A phenylalanine on a helix, with leucines and a proline nearby and glutamates around the rim, marks the binding site on this muconolactone isomerase domain-containing protein from Hymenobacter. The binder was a nanobody, numbered here sequentially along its chain. All structures and binding effects below were computed, and none was measured.

Target: MTLRLPEYFDEGFMALIPAHRTFVNQLMEEGAVEVYAISADRSRGWITMNGASSEEVRAVVELLPLYRYFRQVEIDELFLFDSTASRFPRISLN

Starting nanobody, the first working design: QVQLVETGGGLVQAGGSLRLSCAASGNISRFDVLGWYRQAPGKQRELVAAILPGDFTLYADSVQGRFTISRDNAKNAVYLQMNSLTPEDTAVYFCNARKFGYRTGGRMLSYWGQGTQVTVSS

Structure prediction before any mutation:
Amino acid sequence: MTLRLPEYFDEGFMALIPAHRTFVNQLMEEGAVEVYAISADRSRGWITMNGASSEEVRAVVELLPLYRYFRQVEIDELFLFDSTASRFPRISLN
Amino acid sequence: QVQLVETGGGLVQAGGSLRLSCAASGNISRFDVLGWYRQAPGKQRELVAAILPGDFTLYADSVQGRFTISRDNAKNAVYLQMNSLTPEDTAVYFCNARKFGYRTGGRMLSYWGQGTQVTVSS
Repeated sequence: MTLRLPEYFDEGFMALIPAHRTFVNQLMEEGAVEVYAISADRSRGWITMNGASSEEVRAVVELLPLYRYFRQVEIDELFLFDSTASRFPRISLN
Repeated sequence: QVQLVETGGGLVQAGGSLRLSCAASGNISRFDVLGWYRQAPGKQRELVAAILPGDFTLYADSVQGRFTISRDNAKNAVYLQMNSLTPEDTAVYFCNARKFGYRTGGRMLSYWGQGTQVTVSS
């Protein structure tokens, strides 16, 4: 999933950050979220999620406390996902 | 598997109150998210309220301040108190429970009730 964040973070946004981080941390511990990243200027976000369907992923996205502030949300199925934060041993190419 | 059964629906006049109950056949404390959804005729099902990890409650904007979600782990029940009802709240209300599978390929386990009709007359 890719998303845009609002230009300014008001008091309502800031108040939801703890609940949002708690839920994301739980999702990462359960393996539903693999990557959670925010751009340095805090204008963009990327969340890589595991789900059996796009419907499951959308249901989780709608439960995120900050979802009401997300703009231009795009959800794409990935053909390839590879990460050095390995859940599996890396394989040598030699 | 867990069965969810909603009760408490019915016909109520605008401005009235109604309390929905959801009885679970199993231990609700093991779920990560408990929630209420609704579907009005000709509309897609929408989130109404949820209880997230850490007992954080989340509400749709349209019901904020009027509806309260709660749970009773000892009774394996989830509740939705609905106050100041309007005809726009007319819908079938569904109870939902979700568990995120650790290391199961990221599958979310989701359980739904059959729904209970709420009709608000003007």

## Mutant 1: F100V

Phe100 in the binder's CDR3 lay against target Phe23, Leu27, Glu30 and Val60. Shrinking it to valine was computed to be neutral. Val100 kept only Leu27 and Glu30, so the ring's longer reach seemed dispensable. The working design stayed the same, as it did after every neutral or unfavorable mutant.

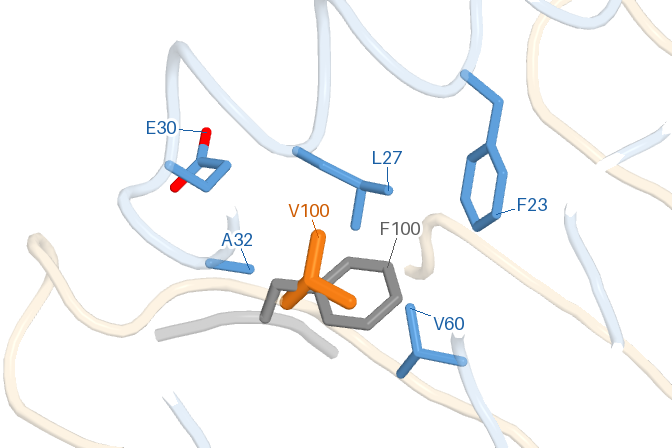
F100V near target Phe23, Leu27, Glu30 and Val60, with the old side chain gray, the new one orange and target residues blue. Only one of the repeated predictions is pictured each time, with dashes for its possible hydrogen bonds; the text counts only contacts that most of the models share.

## Mutant 2: L58I

Leu58 in CDR2 rested on target Leu63. Isoleucine made no appreciable computed difference. It remained nonpolar and also reached target Pro65, while binder Asp32 lost its hydrogen bond to target Gln26.

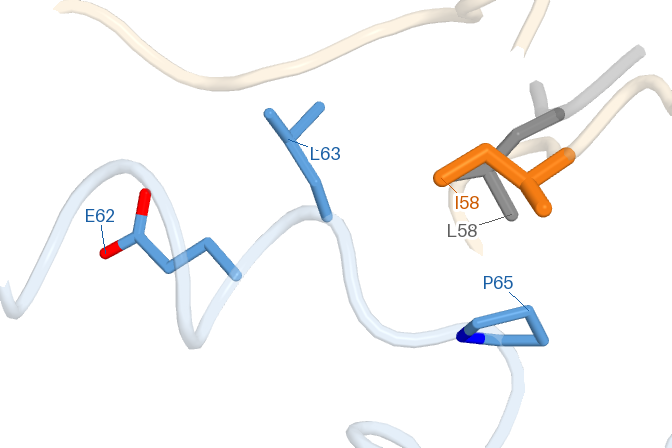
L58I beside target Glu62, Leu63 and Pro65.

## Mutant 3: G106K

Gly106 in CDR3 had no lasting contact with the target. A lysine here was computed to be neutral. It found no partner either, which probably left its charge little to contribute.

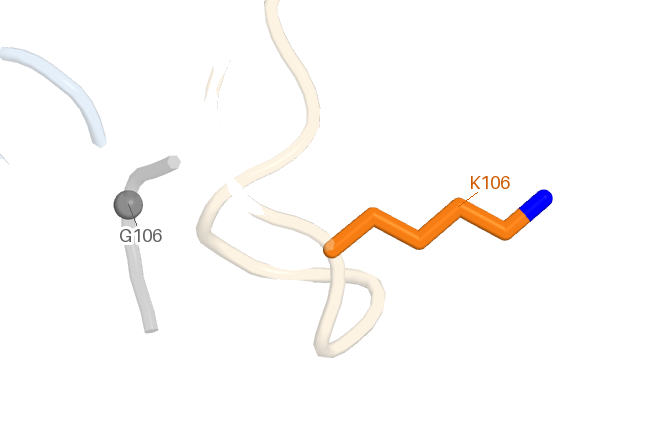
G106K, with the old binder laid onto the new pose and no target residue close enough to draw.

## Mutant 4: S110D

Ser110, also in CDR3, stood clear of the target. With aspartate, predicted binding hardly moved. Asp110 stayed clear too, although binder Tyr102 gained a hydrogen bond to target Glu56, and binder Arg103 one to the backbone of target Met28.

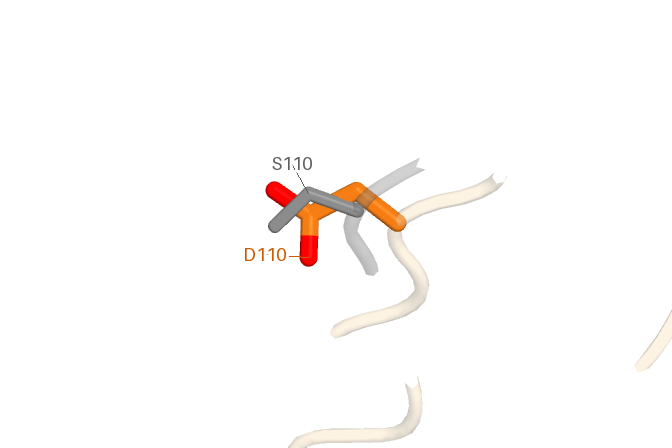
S110D, with no target residue close enough to draw.

## Mutant 5: L52F+R103L

Leu52 in CDR2 nestled against target Phe23, Leu63 and Pro65, whereas Arg103 in CDR3 only grazed Glu30. The pair of edits was computed to be strongly unfavorable. No reliable binding arrangement emerged. Phenylalanine may have crowded the nonpolar patch, but losing the arginine could also have mattered.

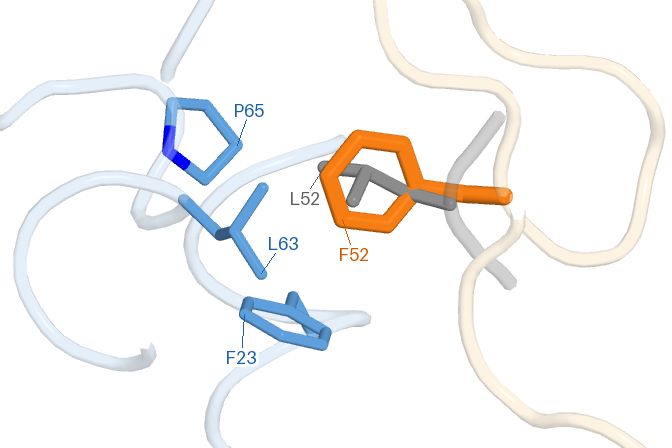
L52F among target Phe23, Leu63 and Pro65.

## Mutant 6: G101Y+M108V

In CDR3, Gly101 brushed target Glu30 and Met108 lay against target Glu56. Together, the replacements were computed to be neutral. Tyr101 made little contact with Glu30 despite its size, and Val108 only skimmed Glu56.

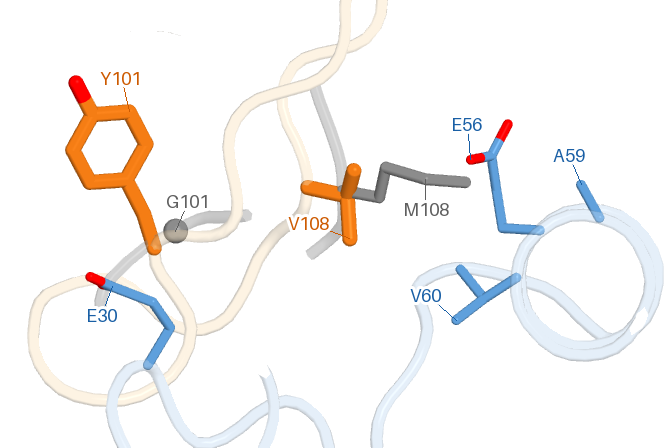
G101Y+M108V near target Glu30, Glu56, Ala59 and Val60.

## Mutant 7: Y102F

Tyr102 in CDR3 leaned on target Glu30, and their backbones shared a hydrogen bond. Removing the hydroxyl left computed binding essentially unchanged. Phe102 touched target Glu30 and Gly31 lightly, suggesting that neither the hydroxyl nor the backbone bond was essential.

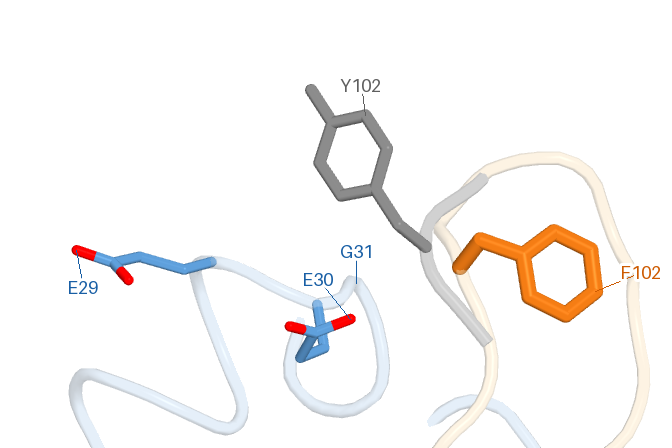
Y102F beside target Glu29, Glu30 and Gly31.

## Mutant 8: V33Q+L52G

Val33 in CDR1 and Leu52 both covered target Phe23 and Leu63, with Leu52 also reaching Pro65. The computed effect of these edits was highly unfavorable. The complex could not be modelled with confidence. One edit introduced a polar amide and the other deleted a side chain, so either could have spoiled the hydrophobic packing.

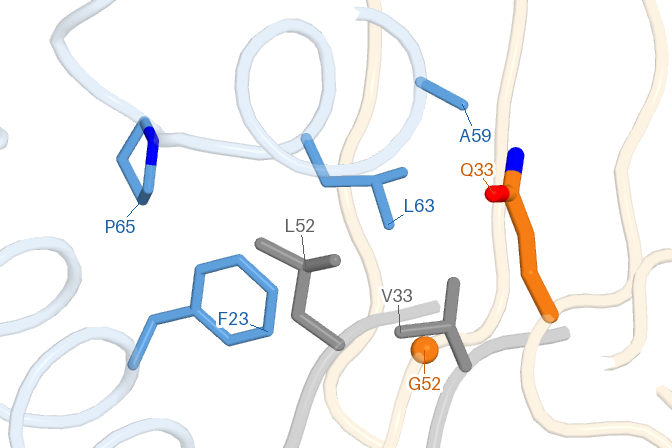
V33Q+L52G near target Phe23, Ala59, Leu63 and Pro65.

## Mutant 9: G106N

This edit placed asparagine at the noncontacting Gly106 of CDR3. It too was computed to be neutral. Like lysine, Asn106 made no steady target contact, and a new hydrogen bond from binder Tyr102 to target Glu56 brought no evident benefit.

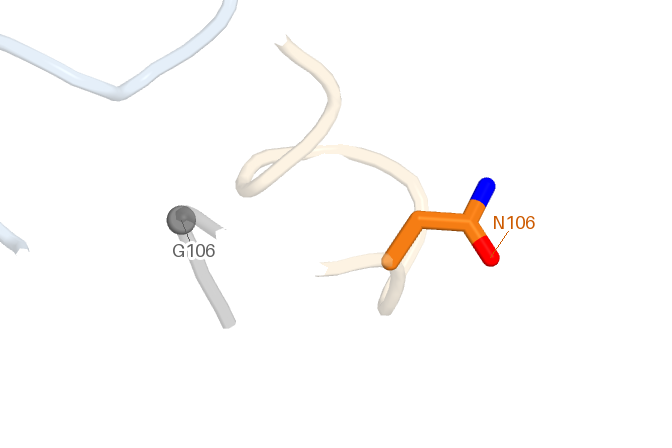
G106N, with the old binder laid onto the new pose and no target residue near enough to show.

## Mutant 10: L52Q+L58F

Binder Leu52 and Leu58 shared target Leu63, and Leu52 also met Phe23 and Pro65. This combination was computed to be unfavorable. Gln52 kept Phe23 and hydrogen-bonded to the Leu63 backbone, but lost Pro65, while Phe58 made no stable contact. The polar bond apparently could not repay the packing lost across the two positions.

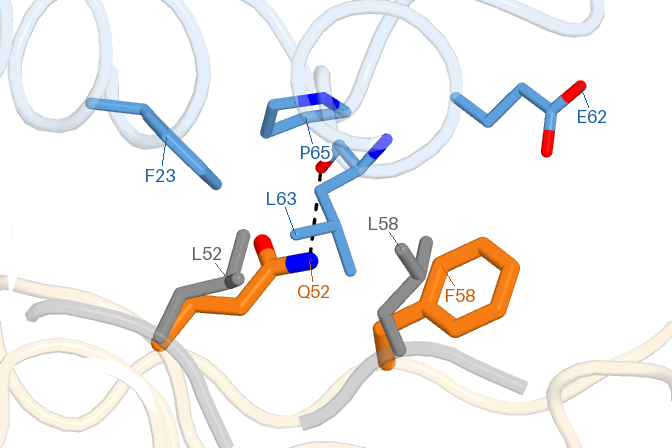
L52Q+L58F near target Phe23, Glu62, Leu63 and Pro65.

## Mutant 11: P53V

Pro53 in CDR2 sat against target Phe23 and Gln26. Valine was computed to be favorable, and P53V entered the working design. Val53 kept those partners and added target Thr22, so its branched side chain probably covered the helix better. Meanwhile, binder Phe100 lost target Val60, and Tyr102 lost its backbone bond to target Glu30.

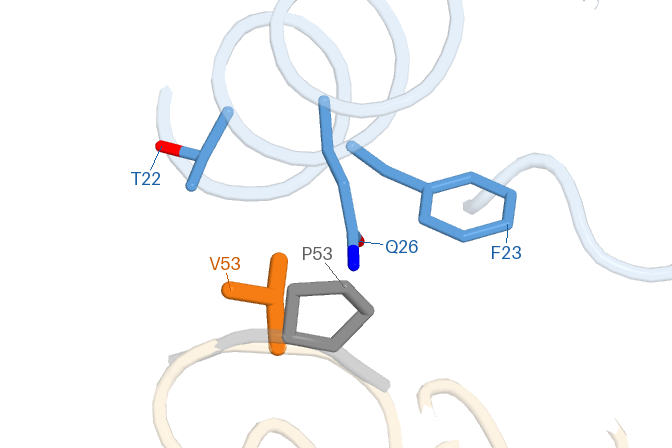
P53V against target Thr22, Phe23 and Gln26.

## Mutant 12: M108N

Binder Met108 now touched target Val60 as well as Glu56. Computation showed asparagine to be unfavorable. Asn108 hydrogen-bonded to Glu56 but lost Val60, and binder Arg107 left target Ala52, although Tyr102 regained its backbone bond. Since valine had been tolerated here alongside G101Y, polarity may have been more costly than shortness.

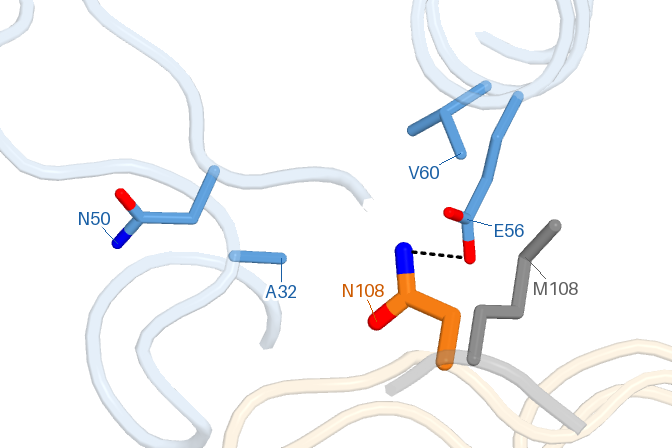
M108N near target Ala32, Asn50, Glu56 and Val60.

## Mutant 13: Y102V

Binder Tyr102 now spread across target Glu30, Gly31 and Ala32. The change to valine was computed to be unfavorable. Val102 formed the backbone bond to Glu30 but gave up that packing. Binder Phe100 regained target Val60, while Arg107 lost target Ala52. Given the tolerance for phenylalanine, a broad ring seemed to suit this edge of the site.

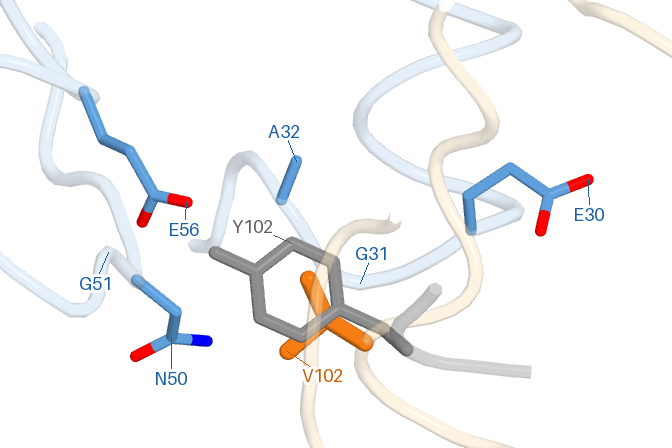
Y102V near target Glu30, Gly31, Ala32 and Asn50.

## Mutant 14: L52W

Tryptophan alone replaced binder Leu52, which still contacted target Phe23, Leu63 and Pro65. The edit was computed to be strongly unfavorable. No dependable pose remained, probably because the indole was too bulky. With the earlier paired edits, this suggested a need for a medium-sized aliphatic side chain.

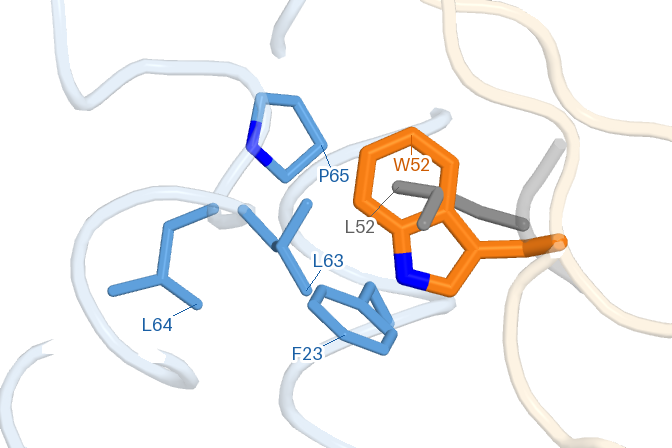
L52W among target Phe23, Leu63, Leu64 and Pro65.

## Mutant 15: G105S

Gly105 in CDR3 made no persistent target contact. Serine gave a favorable computed result and joined P53V in the working design. Ser105 also stayed off the target, and binder Tyr102 lost target Gly31, so contacts did not explain the gain. Reduced loop flexibility was one possibility.

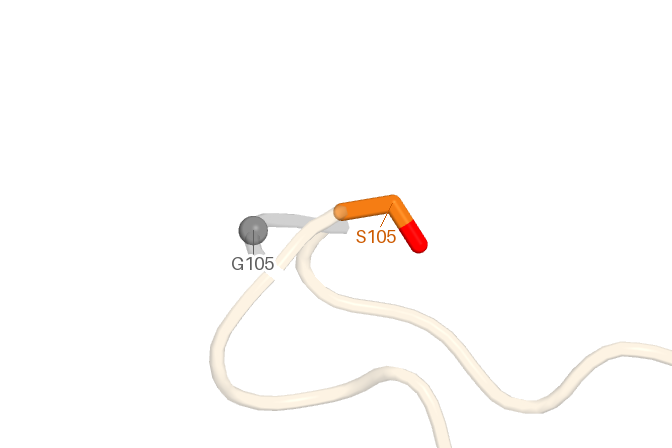
G105S, with no target residue close enough to draw.

## Mutant 16: Y102K

Binder Tyr102 at this stage rested on target Glu30 and Ala32. Lysine was computed to be markedly unfavorable. Despite its opposite charge, Lys102 merely grazed Glu30. Other contacts shifted: binder Met108 lost a backbone hydrogen bond to target Glu56, Arg103 left target Glu30, and binder Asp32 came near that like-charged glutamate. The ring may have helped hold CDR3 in place.

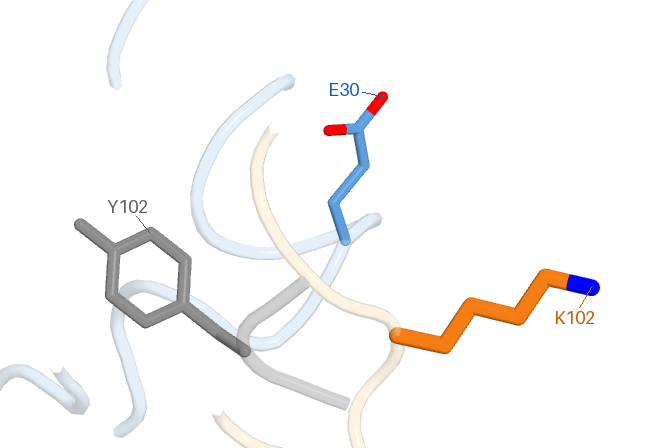
Y102K near target Glu30, with the old binder laid onto the new pose.

## Mutant 17: V33I+T57R

Binder Val33 now reached only target Leu63, and Thr57 in CDR2 had no regular partner. The pair was computed to be favorable, and both edits were carried forward. Ile33 spanned target Phe23 and Leu63, while Arg57 stayed out of contact. Binder Tyr102 gained target Gly31 and Asn50, although Phe100 lost target Phe23 and Asp32 lost its bond to target Gln26. Fuller nonpolar packing was a plausible cause, but neither edit was tested alone.

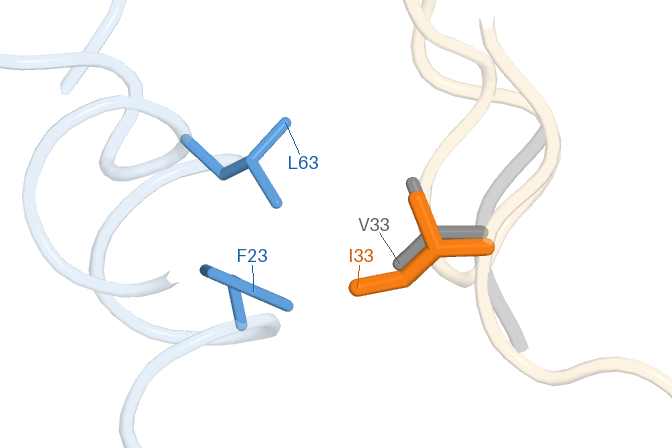
V33I against target Phe23 and Leu63.

## Mutant 18: V53A+R107K

Binder Val53 covered target Thr22, Phe23 and Gln26, and Arg107 lay against target Ala52. These edits were computed to be unfavorable. Lys107 kept Ala52, but Ala53 only brushed Gln26. Binder Tyr102 exchanged packing on target Asn50 for a hydrogen bond to target Glu56. Lost helix coverage seemed the likelier cause, though the edits were not separated.

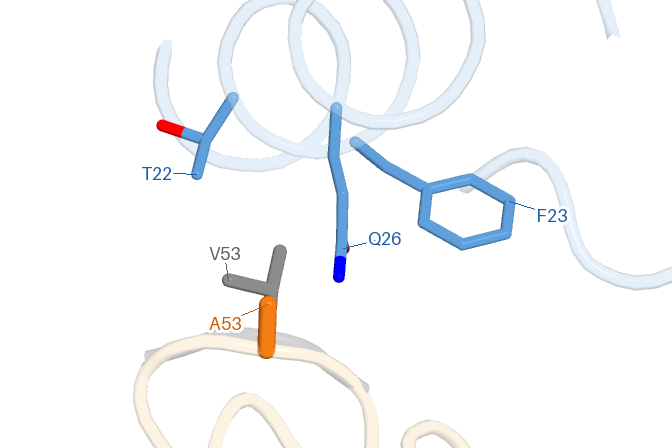
V53A near target Thr22, Phe23 and Gln26.

## The final design

The best design was mutant 17, carrying V33I+P53V+T57R+G105S. It had a confidently modelled interface and was computed to be far more favorable than the start.

Final sequence: QVQLVETGGGLVQAGGSLRLSCAASGNISRFDILGWYRQAPGKQRELVAAILVGDFRLYADSVQGRFTISRDNAKNAVYLQMNSLTPEDTAVYFCNARKFGYRTSGRMLSYWGQGTQVTVSS

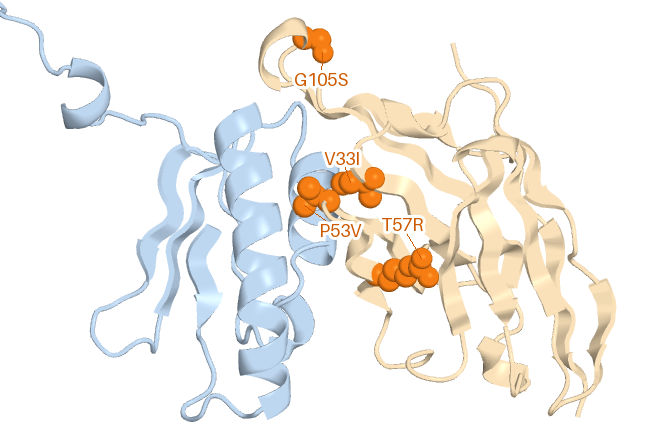
The final complex, with the target pale blue, the binder pale orange and side chains that differ from the start as orange spheres.

The predictions favored aliphatic cover for target Phe23, Leu63 and Pro65: leucine at binder position 52, valine at 53 extending to target Thr22, and isoleucine at 33, adopted together with Arg57. Leucine or isoleucine served at 58. On the acidic rim, they favored an aromatic ring at binder position 102 and a nonpolar residue at 108, near target Glu56 and Val60. Position 100 tolerated valine, and serine at 105 helped without direct contact.

Binder Phe56 against target Leu16, Ala19 and Pro65, Leu47 against target Leu63, and the salt bridge from Asp61 to target Arg68 also belonged to the interface, but were never varied.

The predictions argued against bulk at binder position 52 and, less certainly, against glycine or a polar residue there or alanine at 53. They also disfavored valine or lysine at 102, and trading nonpolar packing for a hydrogen bond.